# Nanobody mutations against UPF0292 protein LFW831_02820

Target, the archaeal UPF0292 protein LFW831_02820: MQDNRNNARQKGTYDVEALEELISALLEASGRGAVIIVEGRRDQESLRALGIPGPVITASHKPALALAEDLARAHREIIVLTDWDEKGEEMALQIEKHLRCSGSRGDVEIRSRLKRLVKKDIKDVESLSQYVGRMRELYGT

Starting nanobody, numbered sequentially: QVQLQESGGGLVQPGGSLRLSCAASGSTSDIDLMGWYRQPPGKQREWVATIWINGNAKYADSVKGRFAISRDNAKNTVYLQMNDLKPEDTAVYYCNAQQEDVVSWGQGTQVTVSS

This is the structural model for those sequences.
């Protein structure tokens, strides 16, 4: 149906605009020197493909408490961007909790907003750059 | 871990050039990326340029075509060649480096572009 196609295209365009806003927020924060925390190296590669210019470190090599203490000591702005599966959600909660206990804060809002946009289609940050590319191709202007 | 020291800042007239250096010392193997940031007076710190270990480089739009980042792996040093300088380039310039999951920052060097 022509009406259904127009509605689906308009929703896809809105989703791409929301997605671009969140990618831009990541770029702006990284441009201020924010450190972004991901689960692994392929997540780092995904963020590099999206143009993230600053530090991206992994959560996988030490306990969340030790990681949070090091981050709180060394960095003013911290973004937690673990995967959207159950393990990644638990990681995000643990890191953010320990950052608070260390007198710091981790931004989990970008992660939460991305989850709401992409969770039906992808579960991990590794897939984010390809997903964004597909959405841009299908619905971008 | 590395310690980073910037140098090469100073006072320069509009249209002029400066070359900033950032020397890494200590355990300098496997530095994945090095970057330059700047903090203009009264503003937030902003990204300028990044260079990765493979030699790829990226630049903020405001400096593309005027600035060039490079690295000398033998000296563990990153450079920022700044050409056609403008008053809005006035800032404290900081370098950083990421080595695995450790991020280090330099102390900064002042660049002032004024007639």
């Amino acid at each position: 149906m022509q009406d259904n196609r127009n509605n689906a295209r308009q929703k896809g365009t809105y989703d791409v605009e929301a997605l671009e806003e969140l990618i831009s927020a990541l770029l702006e924060a990284s441009g201020r020197g924010a450190v972004i925390i991901v689960e692994g190296r392929r997540d780092q590669e995904s963020l590099r493909a999206l143009g993230i210019p600053g530090p991206v470190i992994t959560a996988s090599h030490k306990p969340a408490l030790a990681l949070a203490e090091d981050l709180a000591r060394a960095h003013r702005e911290i973004i937690v961007l673990t995967d959207w599966d159950e393990k990644g959600e638990e990681m995000a909660l643990q890191i953010e909790k320990h950052l608070r206990c260390s007198g710091s804060r981790g931004d989990v809002e970008i992660r939460s907003r991305l989850k709401r946009l992409v969770k039906k289609d992808i579960k991990d940050v590794e897939s984010l750059s390809q997903y964004v590319g597909r959405m841009r191709e299908l619905y971008g202007t | 871990q590395v310690q980073l020291q910037e140098s090469g800042g100073g006072l320069v007239q509009p249209g002029g050039s400066l070359r900033l250096s950032c020397a890494a010392s200590g355990s300098t193997s496997d530095i994945d990326l090095m970057g330059w940031y700047r903090q203009p007076p009264g503003k937030q710190r902003e990204w300028v340029a990044t260079i990765w270990i493979n030699g790829n480089a990226k630049y903020a739009d405001s400096v593309k075509g005027r600035f060039a980042i490079s690295r000398d792996n033998a000296k563990n040093t990153v450079y920022l060649q700044m050409n056609d300088l403008k008053p809005e380039d006035t800032a404290v310039y900081y370098c950083n480096a990421q080595q695995e999951d450790v991020v280090s920052w330099g102390q900064g060097t002042q660049v002032t572009v004024s007639s």

All structures and binding changes here are computed predictions, not measurements.

## Round 1: L to F at position 33, V to E at position 103

Binder L33 in CDR1 grazes target R48 and G54, while V103 in CDR3 rests against target P55 and H75. How do these mutations fare?

Result: The variant ranks far worse than the start, with no reliable pose. A charge at 103 may disrupt nonpolar packing, though neither mutation is tested alone.

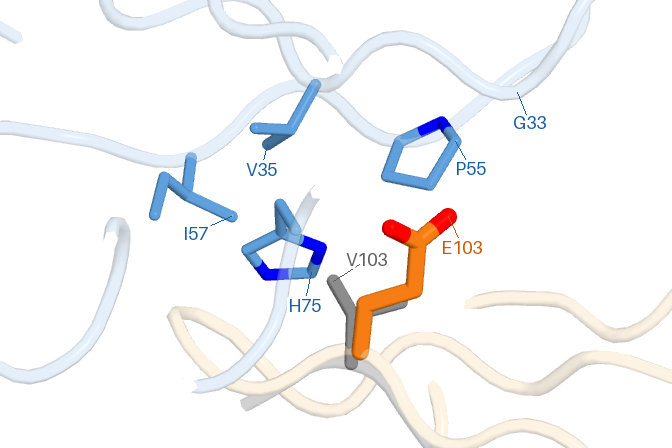
V to E at position 103 on the earlier pose, near target P55 and H75, with old side chain gray, new orange and target residues blue. The close-ups each come from a single predicted structure, whose polar contacts are dashed; some don't hold up in repeat predictions, and the text doesn't count them.

## Round 2: Q to P at position 98, D to T at position 101

In CDR3, Q98 lies against target P55 and hydrogen-bonds to V56's backbone. Binder D101 contacts target I57 and T58, hydrogen-bonding to the latter. What does replacing both do?

Result: The calculation strongly disfavors the pair and cannot place the binder confidently. Proline lacks glutamine's hydrogen-bonding amide and may also distort the loop.

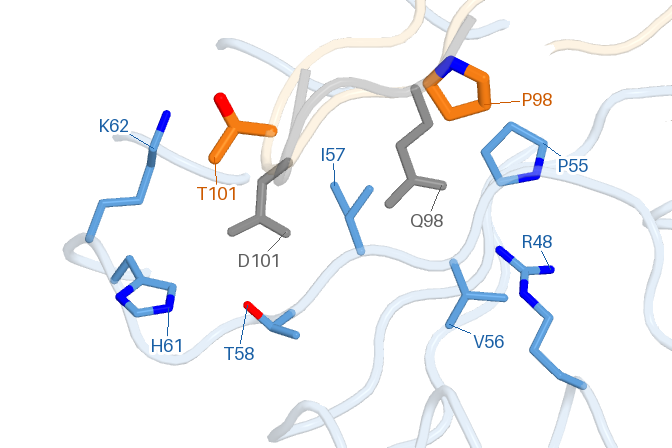
Binder P98 and T101 on the earlier pose, near target P55 through T58.

## Round 3: K to Q at position 58, V to L at position 103

Binder K58 in CDR2 brushes target G51, and V103 meets target P55 and H75. Do these mutations help?

Result: They are predicted to be very harmful, leaving no dependable pose. Leucine is also hydrophobic, so its shape, or the charge lost at 58, may matter.

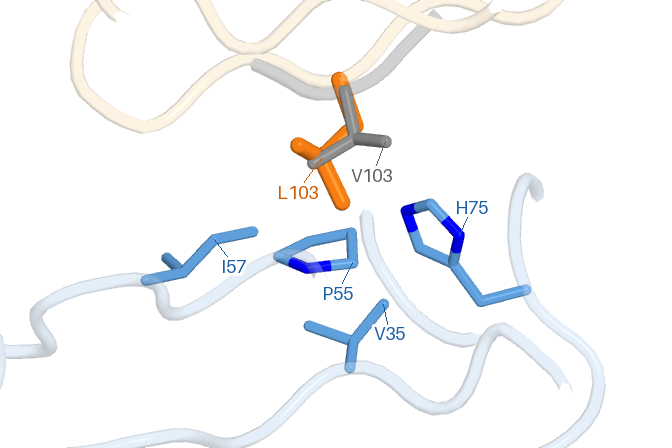
V to L at position 103, near target P55, I57 and H75.

## Round 4: Q to Y at position 98, V to T at position 103

Binder Q98 and V103 share target P55, and also contact V56 and H75 respectively. How do tyrosine and threonine compare?

Result: This design ranks far lower, its placement uncertain. Tyrosine may miss the bond to V56's backbone, while threonine adds polarity to a packing site.

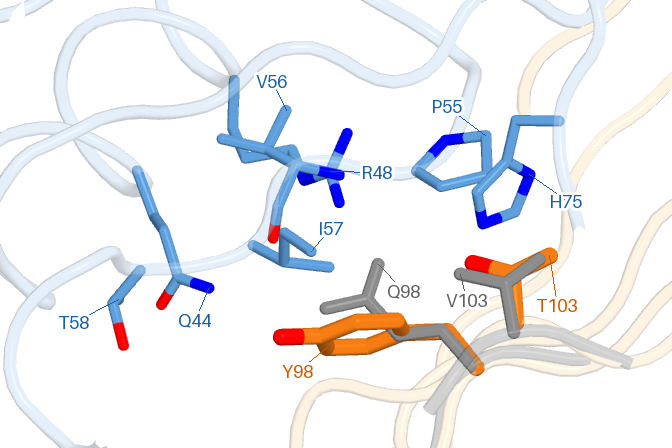
Binder Y98 and T103 on the earlier pose, near target P55, V56 and H75.

## Round 5: T to Y at position 50, Q to E at position 98

Binder T50 in CDR2 and Q98 hydrogen-bond to the target backbone at P53 and V56 respectively. What happens when both change?

Result: The pair is strongly disfavored, and no clear pose emerges. Tyrosine may be too bulky, and glutamate's charged side chain cannot donate a hydrogen bond.

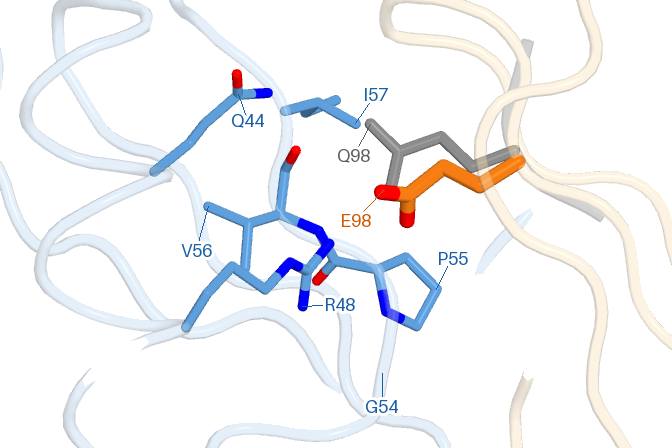
Q to E at position 98 on the earlier pose, near target P55 and V56.

## Round 6: N to M at position 96, V to L at position 103

Binder N96 in CDR3 skims target P55, which V103 contacts more fully. What do larger hydrophobic residues do here?

Result: The variant ranks much worse and lacks a trustworthy pose. Crowding around P55 is one possible cause.

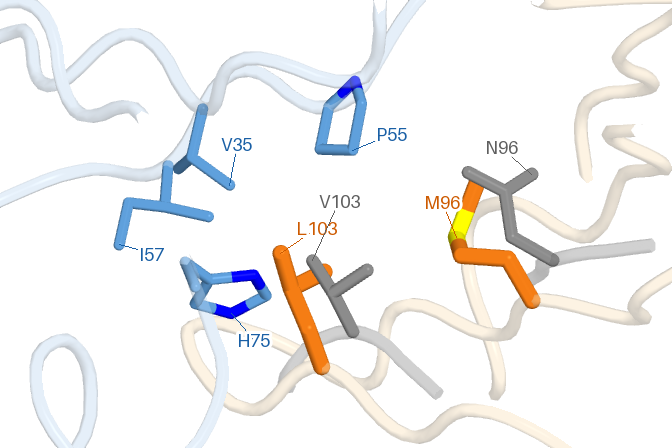
Binder M96 and L103, near target P55, I57 and H75.

## Round 7: L to K at position 33, N to L at position 96

Binder L33 lightly touches target R48 and G54, as N96 does target P55. Does changing them matter?

Result: Together the mutations are predicted to be very harmful, with no reliable pose. Lysine might repel R48, but such faint contacts explain little.

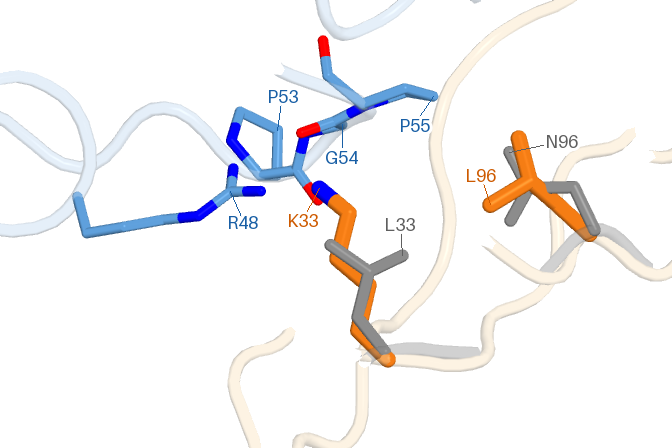
Binder K33 and L96 on the earlier pose, near target R48, G54 and P55.

## Round 8: Q to S at position 98, D to V at position 101

Binder Q98 and D101 hydrogen-bond to a target strand at V56 and T58. How do serine and valine fare?

Result: They rank far lower, without a convincing pose. Serine may be too short to reach the strand, and valine's side chain cannot hydrogen-bond.

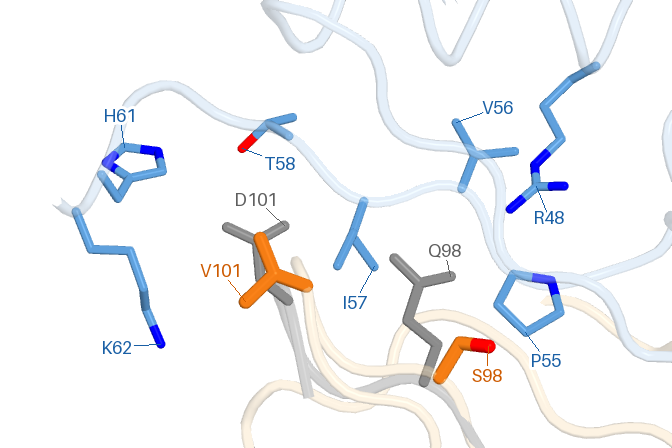
Binder S98 and V101 on the earlier pose, near target V56 through T58.

## Round 9: K to H at position 58, D to F at position 101

Binder K58 grazes target G51, while D101 engages target I57 and T58. What do ring-shaped side chains bring?

Result: The variant ranks about the same and is not kept. It adopts another pose, with H58 against target G31 and P53, and F101 against target D70. These contacts may offset those lost.

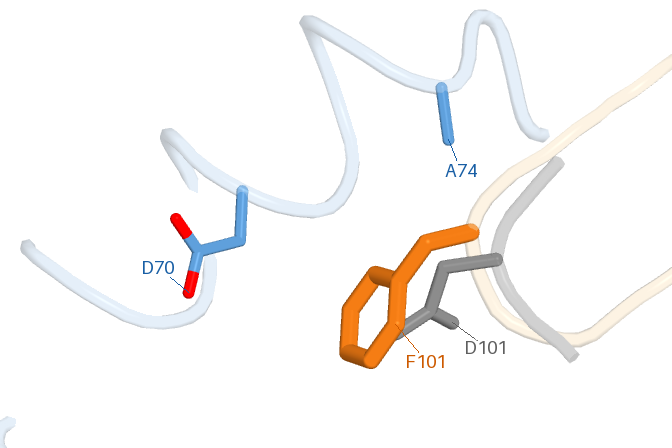
D to F at position 101, old binder overlaid on the new pose, near target D70 and A74.

## Round 10: T to Y at position 50, K to Q at position 58

Binder T50 hydrogen-bonds to target P53's backbone, and K58 brushes target G51. How does this pairing rank?

Result: It ranks far worse and cannot be placed reliably, perhaps because tyrosine crowds the target loop. The start remains the best design so far.

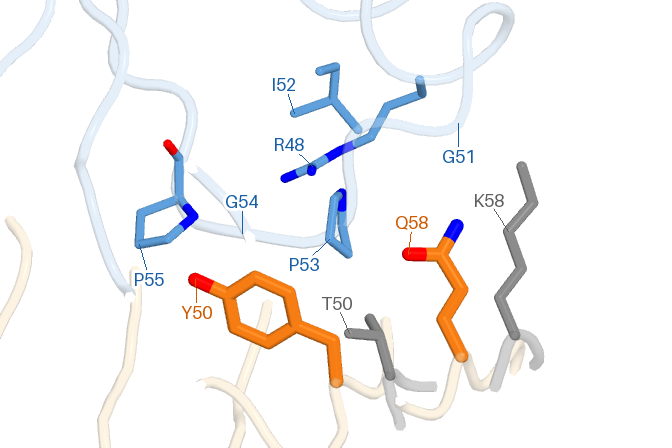
Binder Y50 and Q58, near target G51 through P55.

## Round 11: D to E at position 32, E to G at position 100

Neither D32 in CDR1 nor E100 in CDR3 contacts the target consistently. What follows from lengthening one and trimming the other?

Result: The design ranks better, and both mutations carry forward. E32 forms a salt bridge with target R41, G100 grazes target I57, and binder D101 stops packing against target T58. Glutamate's reach or glycine's flexibility could be responsible.

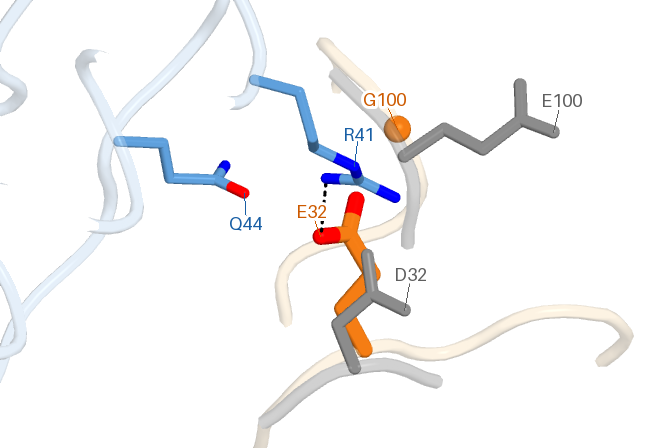
Binder E32 and G100, with target R41 and Q44.

## Round 12: T to N at position 50, G to E at position 100

Binder T50 bonds to target P53's backbone, and G100 skims target I57. How does asparagine fare alongside the restored glutamate?

Result: The pair ranks lower than the best design so far and is dropped. Both contacts persist, so they do not explain the decline.

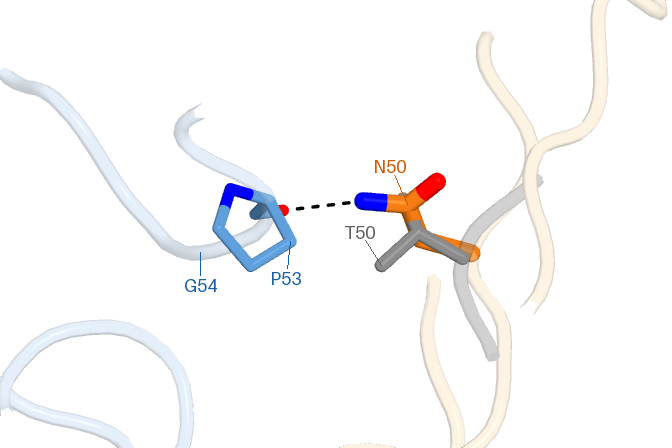
T to N at position 50, near target P53 and G54.

## Round 13: W to F at position 52

Binder W52 in CDR2 lies against R48 on a target helix. What does a smaller ring do?

Result: The calculation favors this mutation, which is kept. F52 still meets R48 and may fit beside it more easily. The gain comes even though binder D101 now approaches the like-charged target D70.

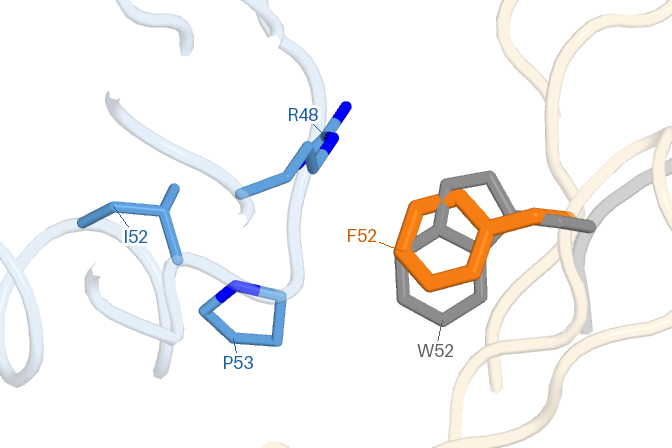
W to F at position 52, near target R48, I52 and P53.

## Round 14: T to I at position 28, I to F at position 31

Binder T28 and I31 in CDR1 make no lasting target contact. Does replacing them change anything?

Result: The pair is predicted to be helpful and is retained. Neither new residue contacts the target steadily, but binder E32 gains a hydrogen bond to target Q44, suggesting an indirect effect on loop shape.

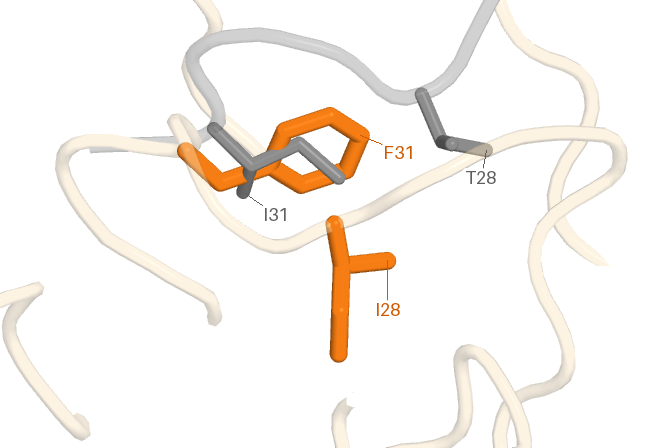
Binder I28 and F31, with the old binder overlaid on the new pose.

## Round 15: D to T at position 101

In the best design so far, D101 rests on target I57 and forms a salt bridge with target K62. How does neutral threonine compare?

Result: It ranks far worse and is discarded. The pose changes, putting T101 against target I57, D70 and L71. This packing apparently cannot make up for the lost salt bridge.

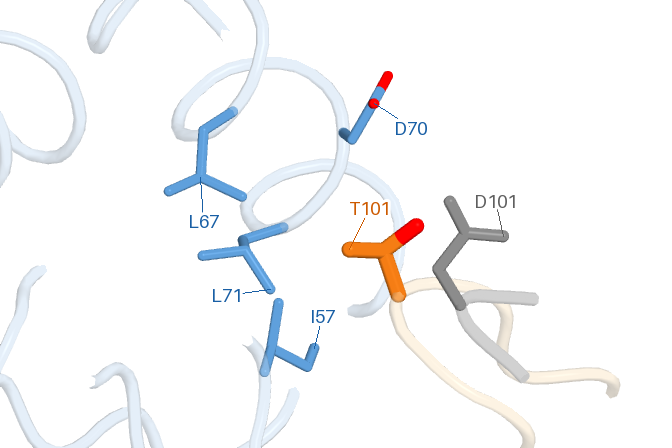
D to T at position 101, old binder overlaid on the new pose, near target I57, D70 and L71.

## Round 16: E to F at position 32, F to L at position 52

Binder E32 hydrogen-bonds to target Q44, and F52 sits against target R48. What is the effect of replacing both?

Result: The variant is strongly disfavored, has no dependable pose and is set aside. Losing the hydrogen bond, the aromatic face beside arginine, or both may be the cause.

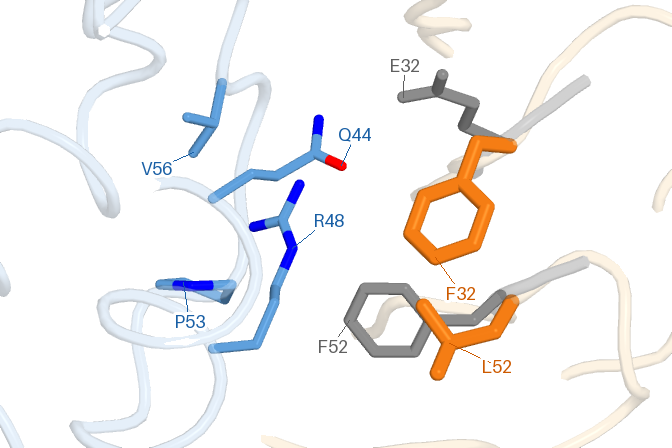
Binder F32 and L52 on the earlier pose, near target Q44 and R48.

## What this target wants from a binder

The best design overall, from round 14: QVQLQESGGGLVQPGGSLRLSCAASGSISDFELMGWYRQPPGKQREWVATIFINGNAKYADSVKGRFAISRDNAKNTVYLQMNDLKPEDTAVYYCNAQQGDVVSWGQGTQVTVSS

It carries I28, F31, E32, F52 and G100, ranks far better than the start, and has a confidently predicted interface.

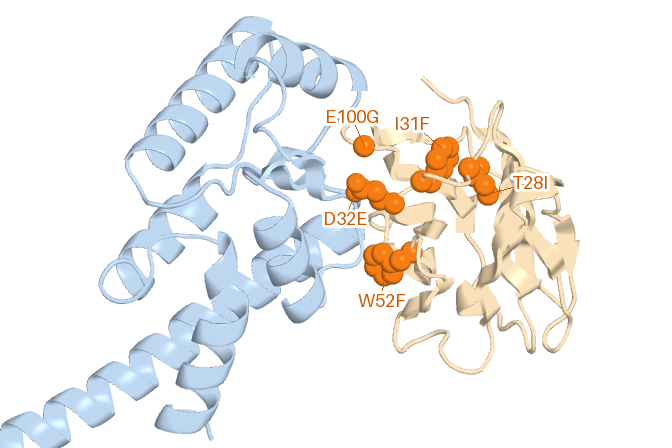
The final complex, target pale blue and binder pale orange, with mutated side chains as orange spheres.

The predictions favor a CDR3 with glutamine at 98 bonding to target V56's backbone, aspartate at 101 pairing with target K62, and compact valine at 103 against target P55, I57 and H75. Elsewhere they favor threonine at 50 for target P53's backbone and phenylalanine at 52 against target R48. Glutamate at 32, reaching target Q44, is favored together with glycine at 100, as are I28 and F31 jointly.

Framework Y37, Q44, R45, W47 and W105 cover target G31 through G33, though no alternatives are tested.

The calculation disfavors threonine at 101 and every pair that changes 50, 96, 98 or 103, although individual blame within pairs is uncertain. The pattern argues against adding bulk around target P53 through P55 or giving up the nearby backbone hydrogen bonds.